# Mutating an antibody Fv against a Bacillaceae helix-turn-helix domain protein

Target, a helix-turn-helix domain protein from Bacillaceae: MISIGERIKTIRIENFYTQAEFAKLLGISQGTLSDIEKGKCYPSFHTLKSLRSAVNADINKLLDDQS

Starting Fv, numbered sequentially along each chain: VH: QVQLVQSGAEVKKPGSSVKVSCKASGGSISDFDISWVRQAPGQGLEWMGWISPSFGTTNYAQKFQGRVIITADESSNTAYMELNSLKSEDTAVYYCAKQSIYYSDDYGETYAAWLDIWGQGTMVTVSS VL: DIVLTQTPLSLPVSLGDQASISCRSSQSRLPGGRKTFIHWYLQKPGQSPKLLIYKTSDRASGVPDRFSGSGSGTDFTLKISRVEAEDLGVYFCSQLGNRPSLTFGAGTKLELK

Co-folded model of the target and the binder:
């Protein structure tokens, strides 16, 4: 089981984006994305909606915190 | 020792659809991406798209956007590729393949992807 | 998108010959200045393609050391030091494309003279 930040990073890597490119795609700063990926903060609702629209991410799977 | 076994050959009429299955064994499809590649008779390899089953993300080649749907069912450990509005030029062998990735750092400076395990292929013939 | 140009398209050889196949990429880098690698596949008649070389120079499991890959920038080469009958078939190079995509060269048919 991996954190929400690691799951977002996995999606970024699977789509072959740089951190800067993915942050731009999500409408957030690269620094904010870095903090999210490292677990220093949680993604906003806007960020989660952007993931769904930008890369067709399944939000239910993304938020599934089963351990 | 992942293995990929595909569904059998199909003969289809123009305008219809085909759905090819790709069942994994020796590993979970939630752990790797699956690409679909086709090869028309006497022709080279043509990438169609891929799926990452863990978070449901898909990517399709521009040529197939709107006609191809790639899905995965983790409970049956099976991926699917559906191609709609078939034409005679869609006659080909369709392969699924396990996709491995490489990345050098957290910022995305170097990426690679390759297909290390292939299914046996599924011949789809579209004829009127 | 990125185009891979393989040369030659047909390579007639005698068993025991050294063979060399070229793959040239239309771009040295992906968007954003990212680097990537070339991979090589062999497809024998009636079979699925099989991975030979990944990350330009790494041999896949079970691939004999007579196969070697090299290159950088836009120019990449697959070499076979001594061709055996089991090496005959079509060789494809591949790399990651500009959008999340994979691209293949047109193939090089290694065949007996």
């Amino acid at each position: 089981m991996i954190s929400i930040g690691e799951r977002i990073k996995t999606i970024r890597i699977e789509n072959f984006y740089t951190q800067a490119e993915f942050a731009k795609l999500l409408g957030i700063s690269q620094g904010t994305l870095s903090d999210i990926e490292k677990g220093k903060c949680y993604p906003s609702f806007h960020t989660l909606k952007s993931l769904r629209s930008a890369v067709n991410a399944d939000i239910n799977k993304l938020l599934d915190d089963q351990s | 020792q992942v293995q990929l076994v595909q569904s059998g050959a199909e003969v289809k009429k123009p305008g219809s659809s085909v759905k090819v299955s790709c069942k994994a064994s020796g590993g979970s499809i939630s752990d790797f991406d699956i690409s679909w590649v086709r090869q028309a008779p006497g022709q080279g390899l043509e990438w169609m798209g891929w799926i990452s089953p863990s978070f449901g993300t898909t990517n399709y080649a521009q040529k197939f956007q709107g006609r191809v749907i790639i899905t995965a069912d983790e409970s049956s450990n099976t991926a699917y590729m559906e191609l709609n509005s078939l034409k005679s030029e869609d006659t080909a062998v369709y392969y699924c393949a396990k996709q491995s990735i490489y990345y050098s750092d957290d910022y995305g400076e170097t990426y690679a992807a390759w297909l290390d395990i292939w299914g046996q292929g599924t011949m789809v013939t579209v004829s009127s | 998108d990125i185009v891979l140009t393989q040369t030659p398209l047909s390579l007639p050889v005698s068993l025991g010959d050294q063979a060399s196949i070229s793959c040239r990429s239309s771009q040295s880098r992906l968007p954003g200045g990212r680097k990537t690698f070339i991979h090589w596949y062999l497809q024998k008649p009636g079979q699925s393609p099989k991975l030979l070389i990944y990350k330009t120079s790494d041999r896949a499991s079970g691939v004999p050391d007579r196969f070697s890959g090299s290159g950088s920038g836009t120019d990449f080469t697959l070499k076979i030091s001594r061709v055996e009958a089991e090496d005959l078939g079509v060789y494809f190079c591949s790399q990651l494309g500009n959008r999340p995509s994979l691209t293949f060269g047109a193939g090089t048919k290694l065949e007996l003279k």

Every structure and effect on binding here is a computed estimate, presumably reasonable but never measured.

## Heavy-chain S52Y+S54A+I101L+Y107M

This set is predicted to match the template, the best design so far, which at this point is the starting Fv. In CDR-H2, Tyr52 keeps the serine's packing against target Glu14 and adds Thr10, while Ala54 stays peripheral. In CDR-H3, Leu101 reaches target Ile13 and Glu14 as well as Phe16, but Met107 gives up the tyrosine's packing and backbone hydrogen bond with target Gln19. Heavy-chain Asp106 also loses target Lys9 and Arg12. Gains and losses may cancel, and none of the mutations is kept.

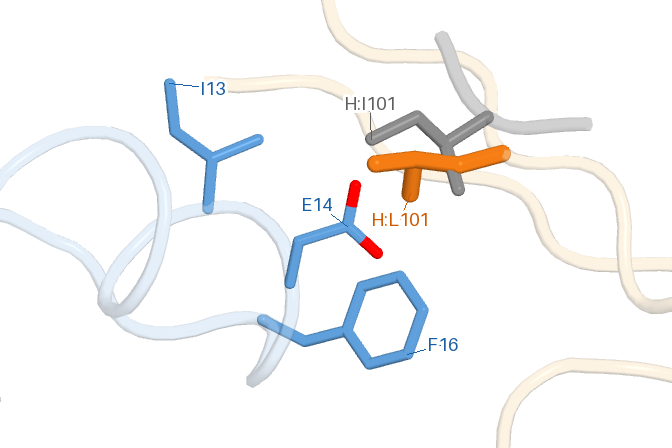
Heavy-chain I101L, with the old side chain in gray, the new one in orange, and target Ile13, Glu14 and Phe16 in blue. In every panel, a dashed line is a polar contact in that particular model; the text follows the consensus of the predictions, so the two can differ.

## Heavy-chain A112G

With A112G, predicted binding comes out about equal to the template's. Alanine and glycine both only graze target Phe16, so this CDR-H3 methyl group seems to contribute little. The salt bridge from heavy-chain Asp106 to target Lys9 disappears, while heavy-chain Pro53 and Ile101 settle against target Glu14. Ala112 stays.

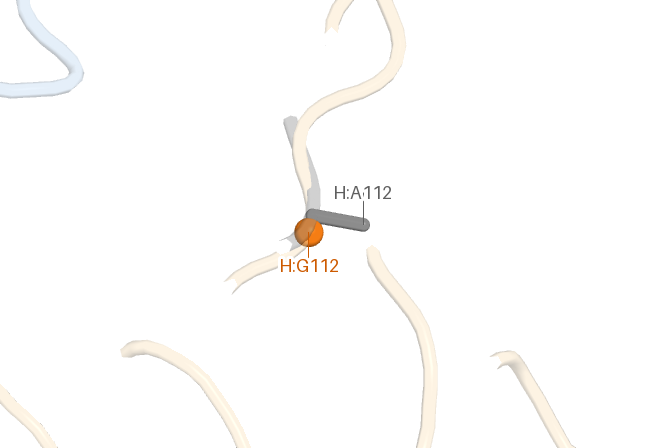
Heavy-chain A112G, with no target residue near enough to be drawn.

## Heavy-chain S54N

The model classifies S54N as affinity-neutral. Ser54 only skims target Glu14 and Lys61, whereas the longer asparagine hydrogen-bonds to Glu14. In CDR-H3, Glu109 gains a salt bridge to target Arg12 as Asp106 loses its contacts. The new polar bonds bring no evident net benefit, and the template is unchanged.

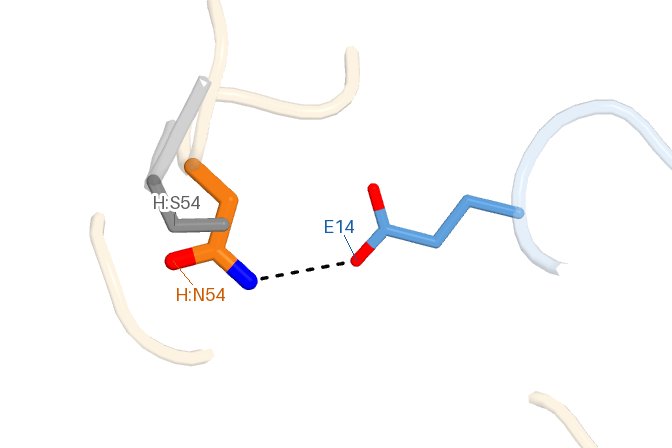
Heavy-chain S54N beside target Glu14.

## Heavy-chain G56N

Introduced into the template, G56N produces no net change in computed binding. Gly56 in CDR-H2 brushes target Asn56, and its replacement also comes near target Asp58 and Lys61 without engaging any of them firmly. There appears to be room for a side chain but little for it to hold. Gly56 stays.

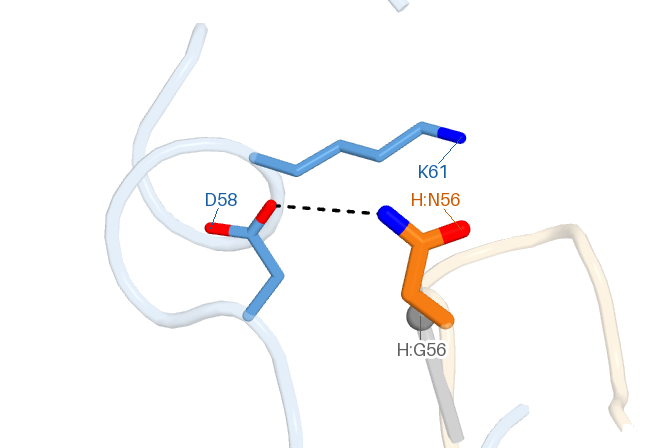
Heavy-chain G56N with target Asp58 and Lys61.

## Heavy-chain Y111H

Y111H stands level with the template in the prediction. Tyr111 in CDR-H3 lies against target Ile13, Phe16 and Tyr17 and hydrogen-bonds to the Tyr17 backbone. The smaller, more polar histidine makes no lasting contact. Heavy-chain Glu109 picks up target Thr18, but the contacts do not explain why the loss is tolerated. The mutation is not kept.

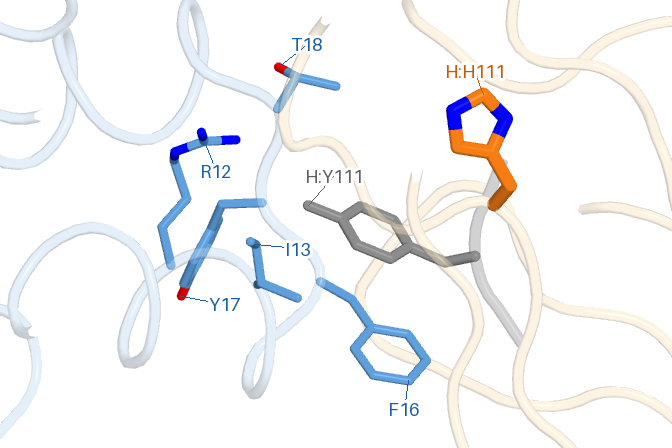
Heavy-chain Y111H with target Arg12, Ile13, Phe16, Tyr17 and Thr18.

## Heavy-chain S54Q+G56E+T57P+I101L

With these mutations, predicted binding comes out weaker than the template's, and they are dropped. In the template, heavy-chain Thr57 rests on target Val55 and Ala57, heavy-chain Ile101 meets target Phe16, and the other two positions are peripheral. The variant cannot be placed reliably on the target, so its contacts are unknown. Proline might distort CDR-H2, or Glu56 might repel target Asp58, but no single mutation can be blamed.

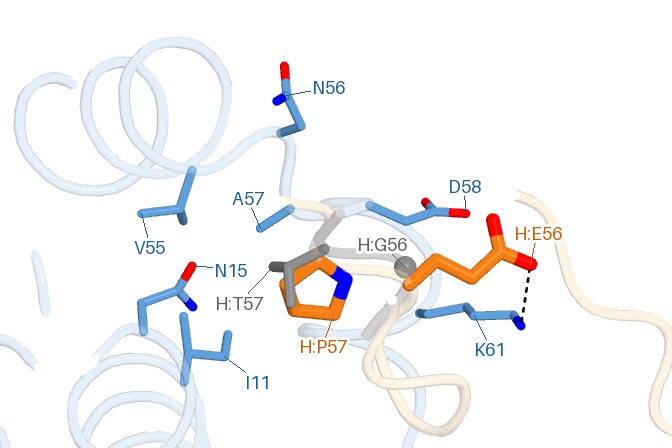
Heavy-chain T57P and G56E with target Ile11, Asn15, Val55, Asn56, Ala57, Asp58 and Lys61.

## Heavy-chain Y111E

Y111E is predicted to be affinity-neutral. Glutamate is a poor chemical match for the nonpolar patch around target Ile13 and Phe16, and it loses the tyrosine's packing and hydrogen bond. New CDR-H2 contacts may compensate, including a hydrogen bond from Trp50 to target Asn15 and packing of Thr57 against target Ile11. The template stands.

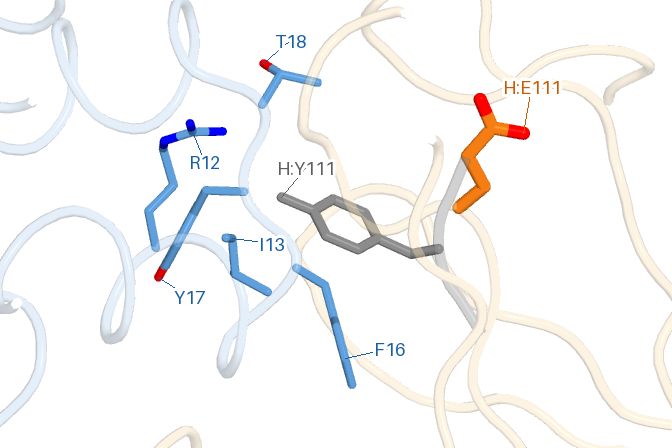
Heavy-chain Y111E with target Arg12, Ile13, Phe16, Tyr17 and Thr18.

## Heavy-chain N59R+Y103R+G108D+Y111H

Together, these mutations produce no net change in modelled binding. In CDR-H2, Arg59 loses the asparagine's hydrogen bond to target Asn15. In CDR-H3, Arg103 still lies against target Ile13 but brings its positive charge near target Arg12. Asp108 finds no stable partner, and His111 retains only target Phe16. Gains elsewhere, such as a hydrogen bond from heavy-chain Thr58 to target Asn56, may offset this. The set is not kept.

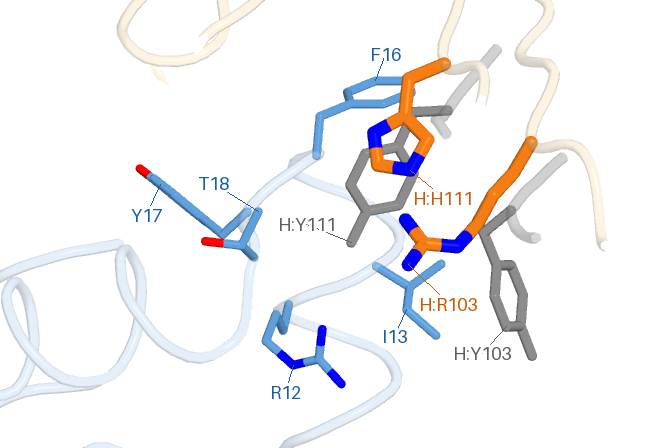
Heavy-chain Y111H and Y103R with target Arg12, Ile13, Phe16, Tyr17 and Thr18.

## Heavy-chain Y103D

Y103D is predicted to underperform the template. Tyr103 covers target Ile13, and with aspartate there the model finds no dependable binding arrangement. Tyrosine's ring and arginine's long stem both offer nonpolar surface to that isoleucine, which a short, charged aspartate probably cannot. Tyr103 stays.

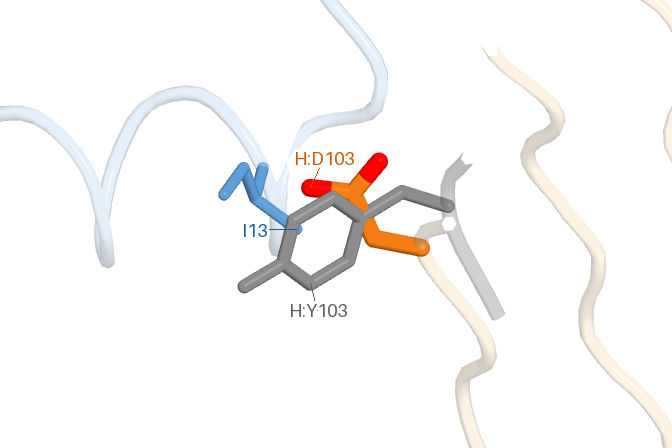
Heavy-chain Y103D beside target Ile13.

## Heavy-chain T58W

With T58W, computed binding is about the same as the template's. Thr58 hardly reaches the target, whereas Trp58 lies across target Asn56 and Ala57 and forms backbone hydrogen bonds with Asn56. Nearby in CDR-H2, however, Phe55 trades target Ile11 for Ile2 and loses its backbone bond to target Asp58. The loop seems to exchange one grip for another, and Thr58 stays.

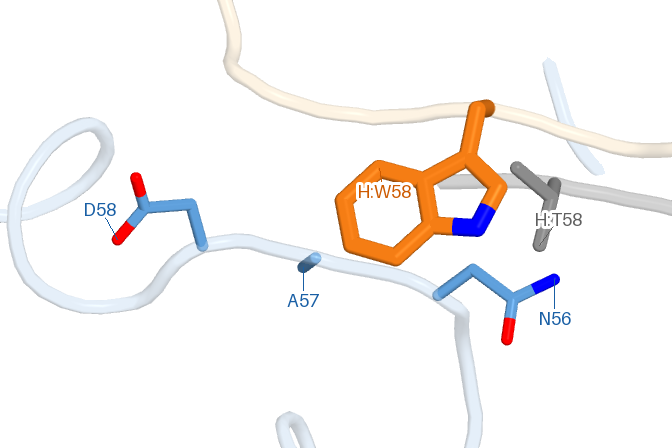
Heavy-chain T58W with target Asn56, Ala57 and Asp58.

## Heavy-chain G56S

The prediction classes G56S as affinity-neutral. Serine sits loosely by target Asn56, as glycine does, and also skims Lys61, while heavy-chain Thr58 gains a hydrogen bond to target Asn56. As with asparagine, a small polar side chain at this edge seems tolerated without helping. The template is unchanged.

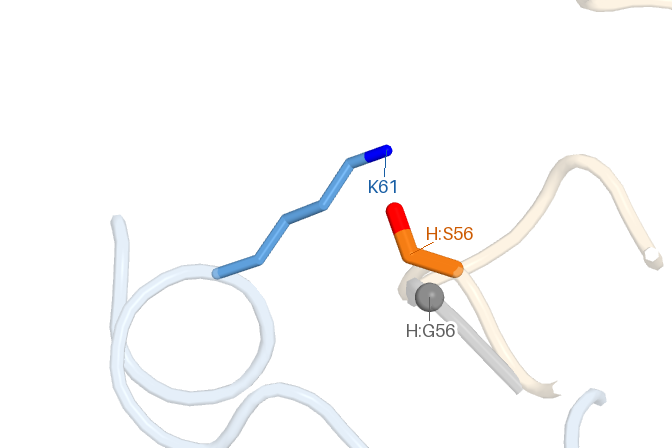
Heavy-chain G56S beside target Lys61.

## Heavy-chain Y111F

Introduced into the template, Y111F produces a gain in predicted binding and is carried forward. Removing the hydroxyl costs the hydrogen bond to the target Tyr17 backbone, but the ring keeps target Ile13, Phe16 and Tyr17 and adds Thr18. Elsewhere in CDR-H3, Ile101 reaches target Glu14, Glu109 engages target Arg12 and Thr18, and Asp106 lets go. The same switch from Asp106 to Glu109 accompanies the neutral S54N, so a better fit of the nonpolar ring is the likelier cause.

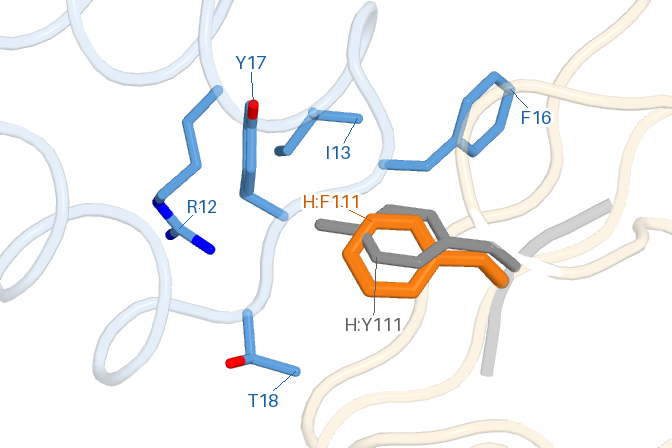
Heavy-chain Y111F with target Arg12, Ile13, Phe16, Tyr17 and Thr18.

## Light-chain R34K

R34K is predicted to outperform the Y111F template and is added to it. Lysine in CDR-L1 preserves the arginine's salt bridge to target Glu21 and its hydrogen bond to the target Phe16 backbone. It also packs against target Thr18, which arginine does in the starting Fv but not in the Y111F template. The compact amine may suit this spot better than a broad guanidinium group. The gain comes despite heavy-chain Phe111 losing target Ile13 and heavy-chain Glu109 losing a bond to the target Gln19 backbone.

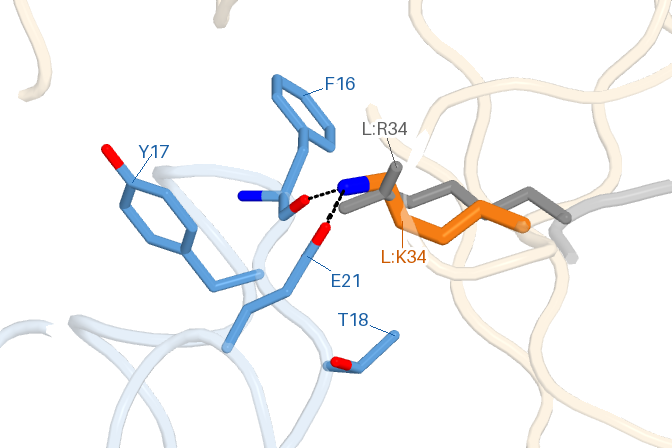
Light-chain R34K with target Phe16, Tyr17, Thr18 and Glu21.

## Heavy-chain F111L

With F111L, predicted binding comes out far weaker than the template's. Phe111 spans target Phe16, Tyr17 and Thr18, while leucine reaches only Phe16. A branched aliphatic side chain probably cannot cover this loop as a flat ring does. Lost contacts alone do not explain the size of the drop, since histidine and glutamate replace the earlier tyrosine at no predicted cost. Phe111 stays.

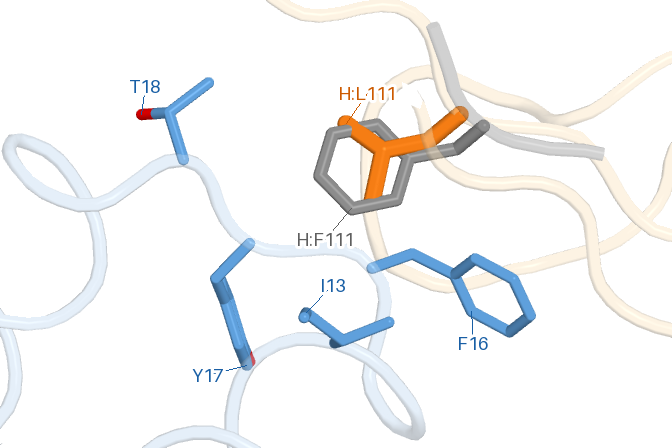
Heavy-chain F111L with target Ile13, Phe16, Tyr17 and Thr18.

## Heavy-chain A112W

The model classifies A112W as affinity-reducing. Ala112 grazes target Phe16, and tryptophan makes no persistent target contact despite its size. Since glycine is tolerated here, the bulky indole may disturb CDR-H3, though the contacts do not show this. Ala112 stays.

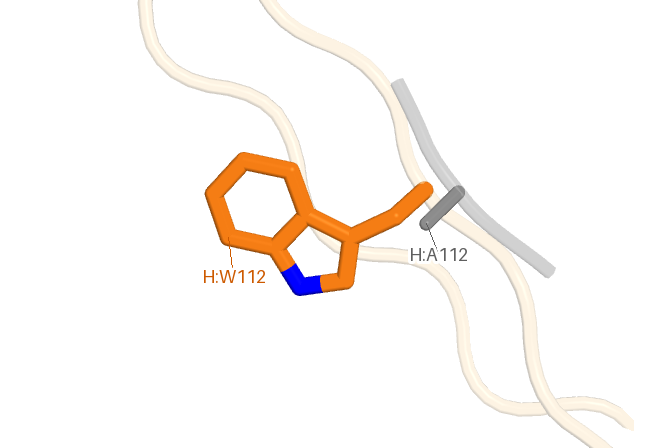
Heavy-chain A112W, with no target residue close enough to appear.

## Heavy-chain S54R+D106F+Y107D+T110D

Introduced into the template, this set produces a gain in computed binding and is kept. Arg54 gives up the hydrogen bond that Ser54 makes to target Glu14 in this template, and only skirts target Thr10, Glu14 and Lys61. CDR-H3 positions 106, 107 and 110 have no stable target contact before or after. However, heavy-chain Glu109 regains the target Gln19 backbone and heavy-chain Phe111 regains target Ile13. The effect may therefore be indirect, through the shape of the loop, and cannot be assigned to one mutation.

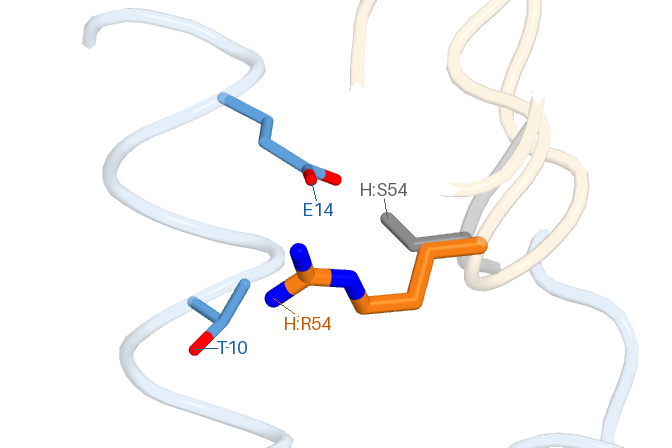
Heavy-chain S54R with target Thr10 and Glu14.

## Heavy-chain S54R+D106F+Y107D+T110D+Y111F with light-chain R34K

This combination is the best design overall. It is predicted to bind far better than the starting Fv, and its interface is modelled with confidence.

Final Fv: VH: QVQLVQSGAEVKKPGSSVKVSCKASGGSISDFDISWVRQAPGQGLEWMGWISPRFGTTNYAQKFQGRVIITADESSNTAYMELNSLKSEDTAVYYCAKQSIYYSDFDGEDFAAWLDIWGQGTMVTVSS VL: DIVLTQTPLSLPVSLGDQASISCRSSQSRLPGGKKTFIHWYLQKPGQSPKLLIYKTSDRASGVPDRFSGSGSGTDFTLKISRVEAEDLGVYFCSQLGNRPSLTFGAGTKLELK

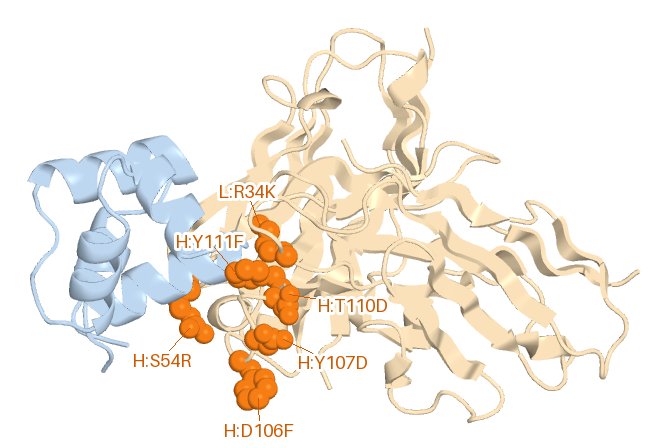
The whole final complex, with the target in pale blue, the Fv in pale orange, and side chains that differ from the start as orange spheres.

The predictions favor a nonpolar surround for target Phe16, supplied by heavy-chain Trp50, Ile101, Phe111 and Ala113 and light-chain Leu96. Phenylalanine is the best residue tried at heavy-chain 111, and heavy-chain 103 seems to need enough nonpolar surface to cover target Ile13. In CDR-H2, the aromatic Phe55 lies against target Arg7, Thr10, Ile11, Lys61 and Leu62 and looks like a second anchor, though no variant mutates it.

Around these patches, the modelled interface pairs opposite charges: light-chain 34, preferably lysine, with target Glu21, heavy-chain Glu109 with target Arg12, and heavy-chain Glu74 with target Lys61. The single mutations tried at heavy-chain 54, 56 and 58 bring no predicted gain. In the heavy chain, the predictions disfavor aspartate at 103, tryptophan at 112, the combination S54Q+G56E+T57P+I101L and, most strongly, leucine in place of Phe111.